User: A tryptophan near the N-terminus of this bacterial O-methyltransferase marks a site where a helix lies beside hydrophobic strands. How does a 63-residue minibinder sit there?

Target: MALLNWHEDFIVNLVSLVRPKIYVELGIYHCALFNRLVPFAEQLIGVDISTEAGKYMQQSSKTRFFNGTTQEFAEEVRGNTFQIDMLFIDADHSKEAVLQDFKDFFPFVAPHGLVLLHDTHPGNEQMIQPEWCGTAYLAIDELLREAGSSYELMTIPISPGLTICRKRQVQLAWQEK

Starting binder: SEEEIKEVLEEIFDRLKERGKDGDWEDYVRFVLSKIKKFSKEEAKFIISNALTLLVTVRFFPR

Structure prediction before any mutation:
């Protein structure tokens, strides 16, 4: 049985319960997922290098399209105090791009916020081609090595994979009250 | 059928409840995949969506 795009139904279900204040999607393509989330978040920001992507975005007071690279968006928001409650990294599928996007935006992720990474469990060798999962799955090993106490990851082993990351807020024992 | 989906989701919930937040989530996913083989594509996606949402809830938001 082919379960194409199972991650979209799952993410919609998750977002409907989490109700993020600020949702950011890096790589929105034709907004198939992005638009489905509009009812459940207060503000949604979609980032894509393609001007075409913006044409598919639902027009709403809640939605914003940033036409540019994810690095350009990171510079745009540098110094801002906004916090991302849920971030979906889905722009460039290379290991290097995924790691850079995580590095650039993780500081803006709210305490206990979620980061989702797509294409992190390719089902076979053909799926590591750029038009499929690329090398994104290789980023997960490095993120696991770097995690320390800062975040935790679960990679769901249903092809093509989705990794769910939660940002931790380190609490000292006296702060637990 | 709707009744069969309910029964499978109850099994999935019970499996997750037994293991708690520290359970082996890869084994849990294998269990879910074993249970959905008899369902249509749309039914399987519905079951997976709920099963994974429960997993995230238990593991990342434990009580």
């Amino acid at each position: 049985m082919a379960l194409l795009n199972w991650h979209e139904d799952f993410i919609v279900n998750l977002v409907s319960l989490v109700r993020p204040k600020i949702y950011v999607e890096l790589g929105i393509y034709h907004c198939a997922l992005f638009n489905r989330l509009v009812p459940f978040a207060e503000q949604l920001i979609g980032v894509d290098i393609s001007t075409e992507a913006g044409k598919y975005m639902q027009q709403s007071s809640k939605t914003r399209f940033f036409n540019g690279t994810t690095q350009e968006f990171a510079e745009e928001v540098r110094g801002n105090t906004f916090q991302i409650d849920m971030l979906f990294i889905d722009a460039d599928h290379s290991k290097e791009a995924v790691l850079q996007d995580f590095k650039d935006f993780f500081p803006f992720v709210a305490p206990h916020g979620l980061v989702l990474l797509h294409d992190t469990h390719p089902g076979n060798e053909q799926m590591i081609q750029p038009e499929w999962c690329g090398t994104a799955y290789l980023a997960i090993d490095e993120l696991l090595r770097e995690a320390g106490s800062s975040y935790e990851l679960m990679t769901i082993p249903i092809s093509p994979g989705l990794t769910i990351c939660r940002k931790r807020q380190v609490q000292l024992a006296w702060q637990e009250k | 059928s709707e009744e069969e989906i309910k029964e499978v989701l109850e099994e999935i919930f019970d499996r997750l409840k037994e293991r708690g937040k520290d359970g082996d989530w890869e084994d849990y996913v294998r269990f879910v995949l074993s249970k959905i083989k008899k369902f249509s594509k749309e039914e399987a996606k519905f079951i997976i969506s709920n099963a994974l949402t429960l997993l995230v809830t238990v593991r990342f938001f434990p009580r």

Reply: Its third helix runs along target Trp6, Phe10 and Asn13, while its second meets target Met154, Pro157 and Ile158. All structures and outcomes here are unverified predictions, computed rather than measured.

User: Taking that as the baseline, does editing binder lysine 41 to methionine, asparagine 50 to histidine and threonine 53 to methionine weaken binding?

Reply: Yes, predicted binding is far weaker, with no reliable placement. Binder Lys41 and Asn50 only graze the target, but Thr53 hydrogen-bonds to target Asn13, and methionine lacks its hydroxyl.

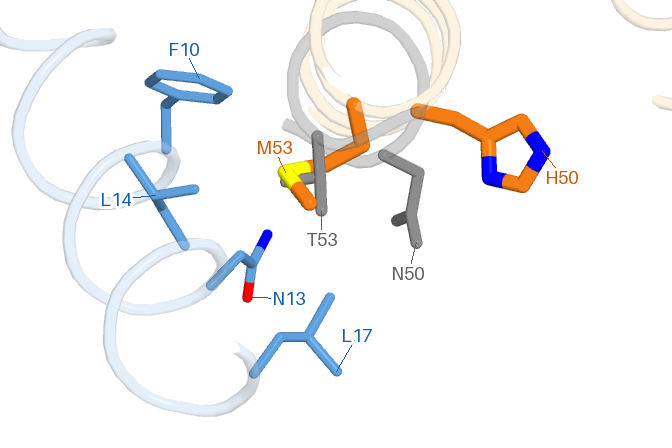
Threonine 53 to methionine and asparagine 50 to histidine near target Phe10 and Asn13, with old side chains gray, new ones orange and target residues blue. Throughout, dashed lines are the polar contacts of just the one model drawn; the discussion ignores those that don't recur across predictions.

User: Do tryptophan 25 to methionine, asparagine 50 to histidine and phenylalanine 60 to arginine favour binding?

Reply: They strongly disfavour it in the prediction. Met25 loses tryptophan's contact with target Met154, His50 meets target Phe10, and the binder shifts. Arg60 pairs with target Glu152, but approaches the like-charged Arg166 and abandons phenylalanine's hydrophobic contacts, probably a poor trade.

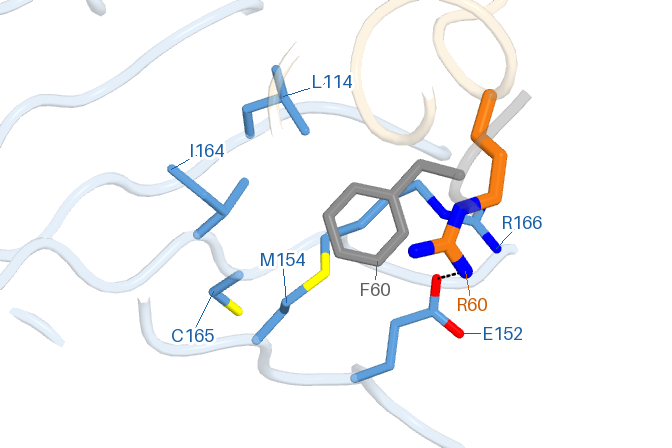
Phenylalanine 60 to arginine near target Glu152 and Arg166.

User: How would isoleucine 36 to arginine, lysine 45 to arginine and leucine 55 to alanine fare?

Reply: Likely far worse than the baseline, with no dependable binding position. Arg45 keeps the charge that pairs with target Asp9, but Ala55 shortens a side chain covering target Met154, and Arg36 adds charge by target Leu3. Any could contribute.

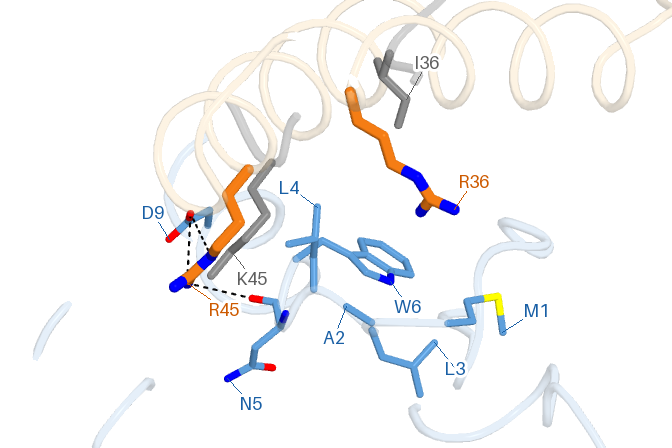
Lysine 45 to arginine and isoleucine 36 to arginine near target Leu3 and Asp9.

User: Do leucine 33 to isoleucine, valine 56 to tyrosine and phenylalanine 60 to valine make the binder less effective?

Reply: Yes, much less in the model, which cannot place it confidently. Leu33 normally meets target Ile158. Tyrosine may crowd Val56's space between target Leu14 and Ile164, while Val60 may underfill the phenylalanine's patch.

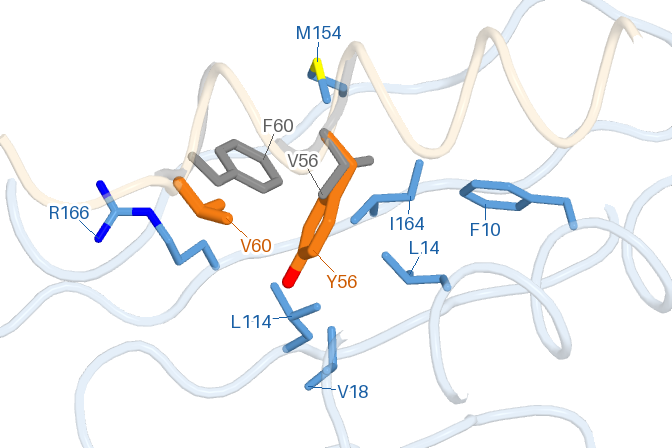
Valine 56 to tyrosine and phenylalanine 60 to valine near target Leu14 and Ile164, overlaid on the baseline pose.

User: Do serine 49 to threonine, asparagine 50 to isoleucine and leucine 52 to methionine help or hinder?

Reply: They greatly hinder predicted binding. Thr49 touches target Asn13 but loses serine's hydrogen bonds to it and to the Phe10 backbone. Met52 exchanges target Trp6 for Ile158, and Ile50 finds no lasting partner. Binder Val56 also leaves target Leu14, suggesting a poorly seated helix.

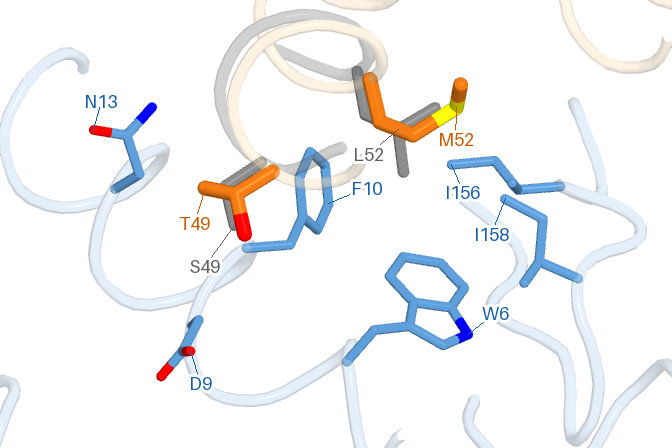
Leucine 52 to methionine and serine 49 to threonine near target Trp6, Phe10 and Asn13.

User: How would tryptophan 25 to tyrosine, serine 49 to alanine and threonine 53 to serine compare?

Reply: Likely better, and this design becomes the baseline. Tyr25 retains contact with target Met154 and adds a hydrogen bond to the Thr155 backbone. Ala49 gives up the bond to target Phe10 but nestles against Asp9, Phe10 and Asn13. Ser53 still bonds to target Asn13, and binder Phe61 gains target Leu114. Smaller side chains may suit the close approach of the helices, though the credit cannot be divided.

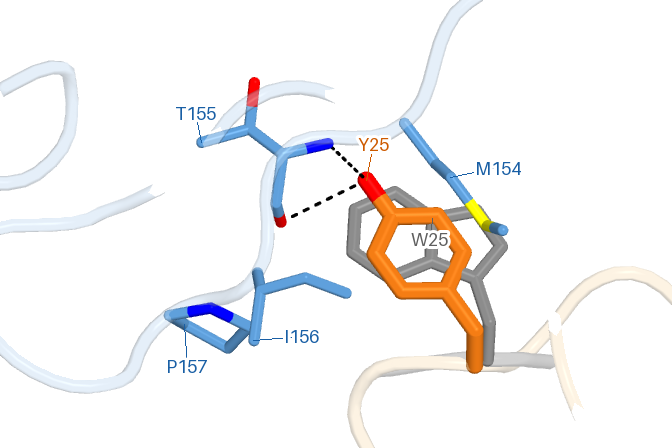
Tryptophan 25 to tyrosine beside target Met154 and Thr155.

User: Do aspartate 24 to glutamate, asparagine 50 to phenylalanine and phenylalanine 61 to tyrosine weaken binding?

Reply: Yes, predicted binding falls sharply, and the binder sits differently. Phe50 meets target Phe10 and Ile164, while position 61 leaves target Leu114 and Arg166 for His112. Position 24 stays out of contact. The new ring at 50 may encourage the rearrangement.

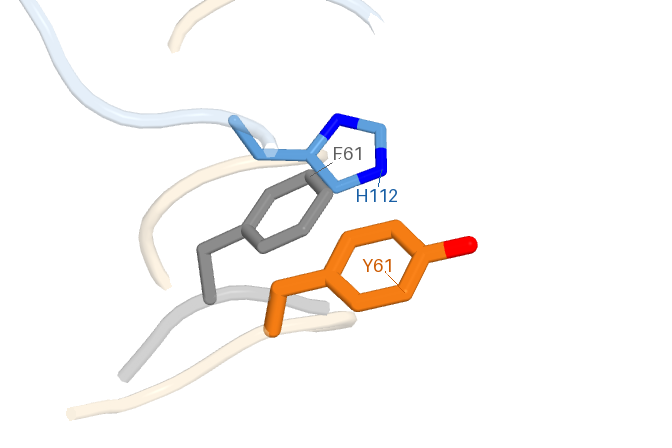
Phenylalanine 61 to tyrosine near target His112, with the old binder overlaid on the new pose.

User: Do glutamate 26 to arginine, lysine 41 to glutamate and phenylalanine 61 to tyrosine favour binding?

Reply: They favour predicted binding, so all three enter the baseline. Tyr61 keeps its ring against target Leu114 and Arg166 and adds a hydrogen bond to the His112 backbone. Glu41 bonds to the target's Leu4 backbone, where lysine only brushed the N-terminus. These bonds plausibly outweigh Arg26 losing target Pro157. Tyr61 also appears in the previous design, so its companions matter.

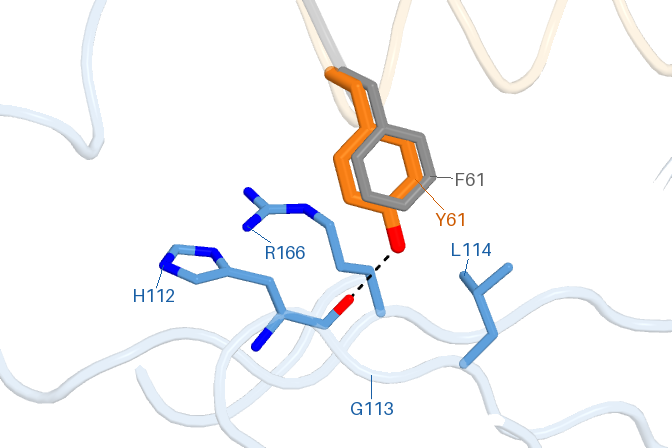
Phenylalanine 61 to tyrosine beside target His112, Leu114 and Arg166.

User: How would lysine 21 to tyrosine, tyrosine 25 to histidine and serine 53 to leucine fare?

Reply: Likely worse than the baseline. His25 keeps the bond to target Thr155 but covers less of the strand. Leu53 trades its hydrogen bond for contact with target Asn13, Leu14 and Leu17, and position 21 remains uninvolved. Binder Ala49 and Tyr61 also lose hydrogen bonds, perhaps because leucine props the helix away.

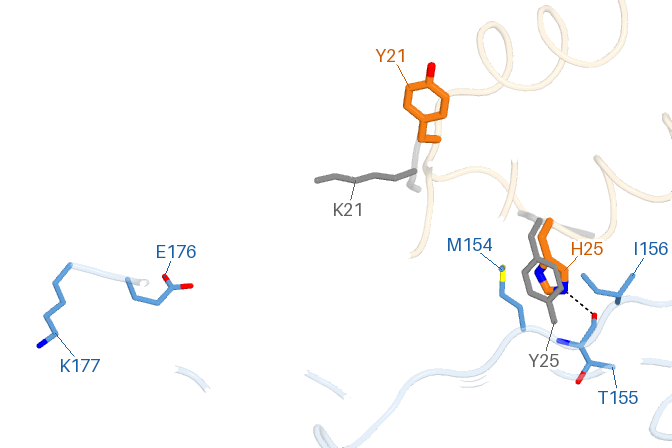
Tyrosine 25 to histidine and lysine 21 to tyrosine, with target Met154, Thr155 and Ile156.

User: Do alanine 44 to serine, alanine 49 to threonine and arginine 59 to phenylalanine make it less effective?

Reply: Yes, far less by prediction. Thr49 loses alanine's fit against target Asp9 and Phe10, Phe59 leaves target Met154, and binder Leu52 loses target Trp6. Position 44 still just skims target Leu3. Threonine's branch may be awkward between the helices.

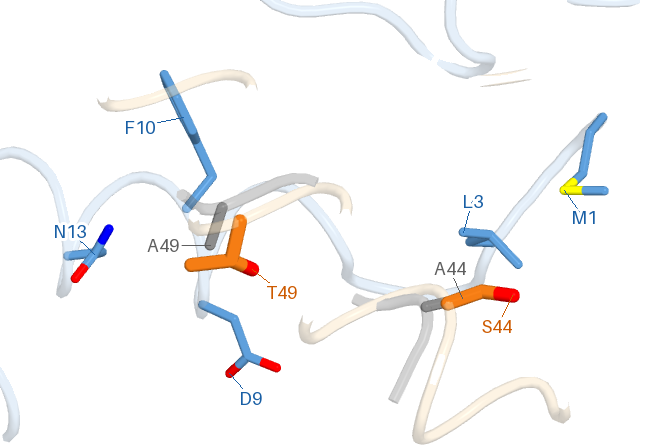
Alanine 49 to threonine and alanine 44 to serine near target Leu3, Asp9 and Phe10.

User: Do valine 29 to threonine, leucine 33 to methionine and leucine 52 to asparagine help or hinder?

Reply: They are expected to hinder binding badly. Met33 still reaches target Ile158, but Thr29 loses target Ile156 and Asn52 loses target Trp6. Binder Glu41 and Lys45 release the target's Leu4 backbone. Polar groups probably suit this greasy surface poorly.

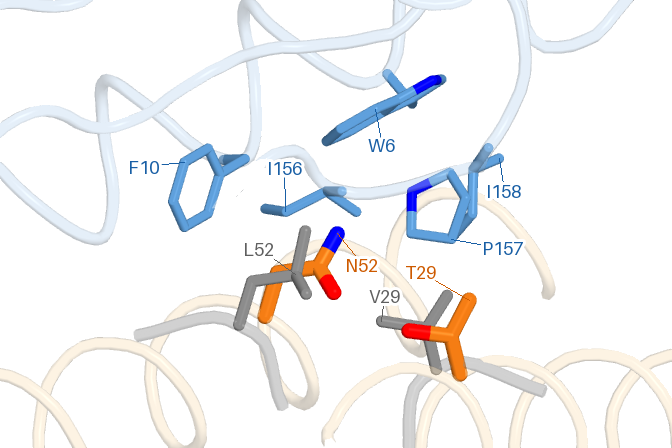
Leucine 52 to asparagine and valine 29 to threonine near target Trp6, Phe10 and Ile156.

User: How would tyrosine 25 to valine, glutamate 41 to glutamine and phenylalanine 60 to aspartate compare?

Reply: Likely far worse, with no settled position. Valine cannot make tyrosine's bond to target Thr155, though glutamine could still bond to target Leu4. Asp60 would bring negative charge to a largely hydrophobic patch beside target Glu152.

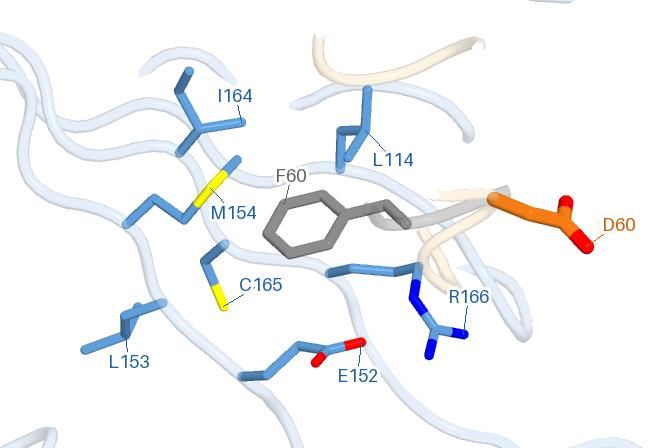
Phenylalanine 60 to aspartate near target Glu152 and Met154, overlaid on the baseline pose.

User: Do leucine 33 to methionine, isoleucine 36 to valine and proline 62 to glutamate weaken binding?

Reply: Yes, severely in the model, and the binder relocates. Met33 loses target Ile158, Val36 leaves the target's N-terminus, and Glu62 meets target Val18, where proline had no partner. The contacts do not explain the move.

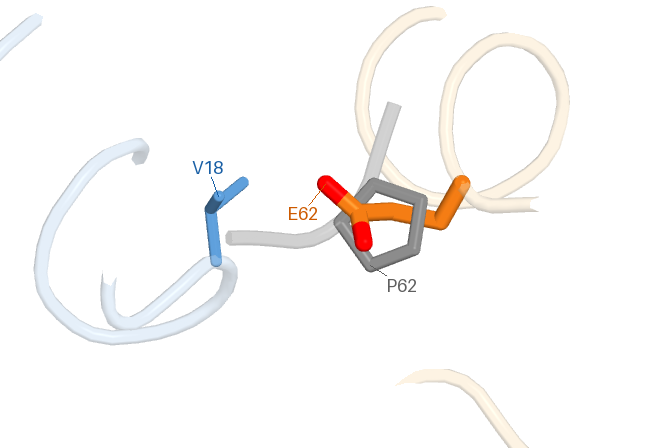
Proline 62 to glutamate near target Val18, with the old binder overlaid on the new pose.

User: Do isoleucine 36 to lysine, lysine 45 to glycine and arginine 63 to lysine favour binding?

Reply: They heavily disfavour predicted binding, leaving the placement uncertain. Positions 36 and 63 offer little contact, but baseline Lys45 lies along target Leu3 and Trp6 and bonds to the Leu4 backbone. Glycine removes that side chain and may loosen the helix.

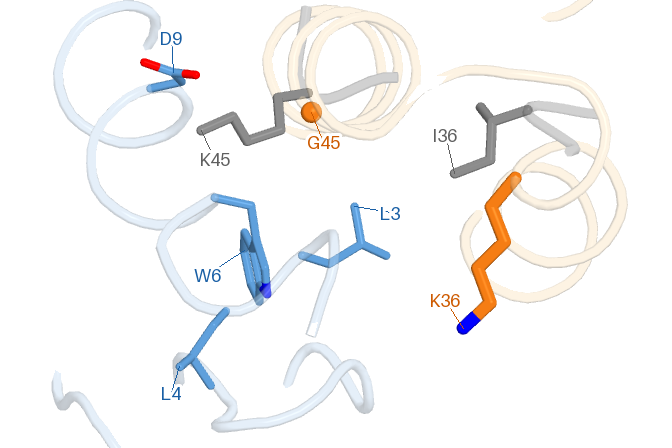
Lysine 45 to glycine and isoleucine 36 to lysine near target Leu3, Leu4 and Trp6.

User: How would lysine 21 to glutamate, serine 53 to leucine and tyrosine 61 to arginine fare?

Reply: Likely far worse, without a trustworthy complex. Position 21 has no contact to lose, but Leu53 removes the hydroxyl facing target Asn13, and Arg61 could repel target Arg166 where tyrosine rests against it.

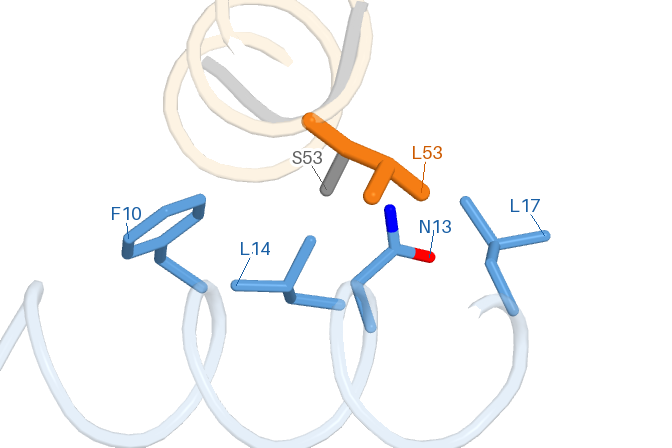
Serine 53 to leucine near target Asn13 and Leu17, overlaid on the baseline pose.

User: Do alanine 49 to phenylalanine, leucine 52 to tyrosine and valine 56 to tryptophan make it less effective?

Reply: Yes, far less in the prediction, and no clear arrangement emerges. The original side chains sit against target Trp6, Phe10 and Leu14, so large rings probably overcrowd this face.

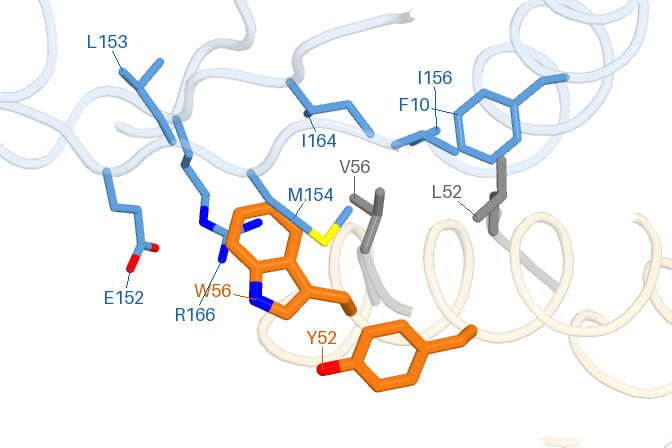
Valine 56 to tryptophan and leucine 52 to tyrosine near target Phe10, Ile156 and Ile164.

User: Do phenylalanine 39 to isoleucine, leucine 52 to tyrosine and phenylalanine 60 to tyrosine help or hinder?

Reply: They greatly hinder modelled binding, and the placement is unresolved. Tyr52 may crowd target Trp6 and Phe10, and Tyr60's hydroxyl may not fit near target Leu114 and Ile164. Phe39 has no stable target contact, but could support the binder's fold.

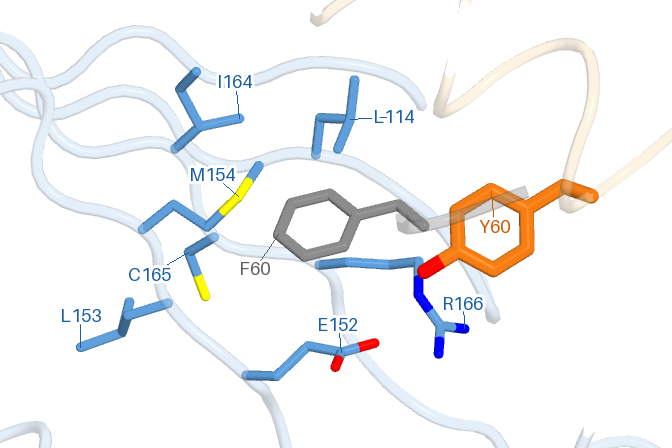
Phenylalanine 60 to tyrosine near target Leu114 and Ile164, overlaid on the baseline pose.

User: Which design is best overall?

Reply: The one carrying Tyr25, Arg26, Glu41, Ala49, Ser53 and Tyr61. It is predicted to bind better than the start, with a confidently modelled interface, although binder Glu42 sits near the like-charged target Asp9.

Its sequence: SEEEIKEVLEEIFDRLKERGKDGDYRDYVRFVLSKIKKFSEEEAKFIIANALSLLVTVRFYPR

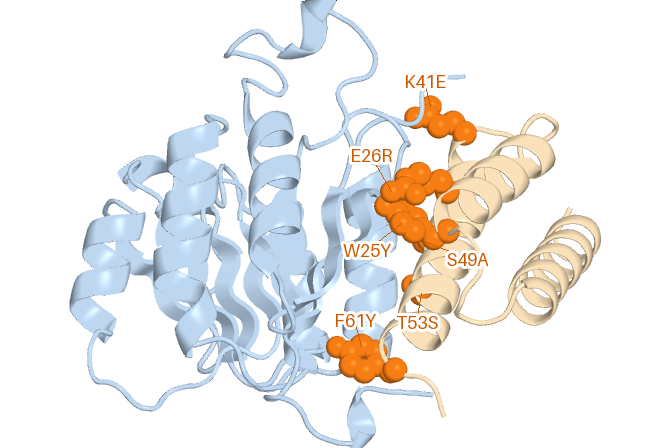
The final complex, with the target pale blue, the binder pale orange and side chains that differ from the start as orange spheres.

User: What does this target want from a binder?

Reply: The predictions favour a closely fitted hydrophobic core: binder Leu52 against target Trp6 and Phe10, Val56 against Leu14 and Ile164, and Phe60 across Leu114, Met154 and Ile164. Binder Val29, Leu33 and Ile48 cover target Ile158, while Leu55 and Arg59 cover Met154. Beside target Asn13, they favour a small residue at binder position 49 and a small hydroxyl at 53. Around the rim, they favour hydrogen bonds to the target's backbone, from Tyr25 to Thr155, Tyr61 to His112, and Glu41 and Lys45 to Leu4.

They disfavour designs with bulk at 49, 53 or 56, polar groups at 29 or 52, charge at 60 or 61, or replacements for Asn50. Since edits always come in groups, each single-position preference remains an inference.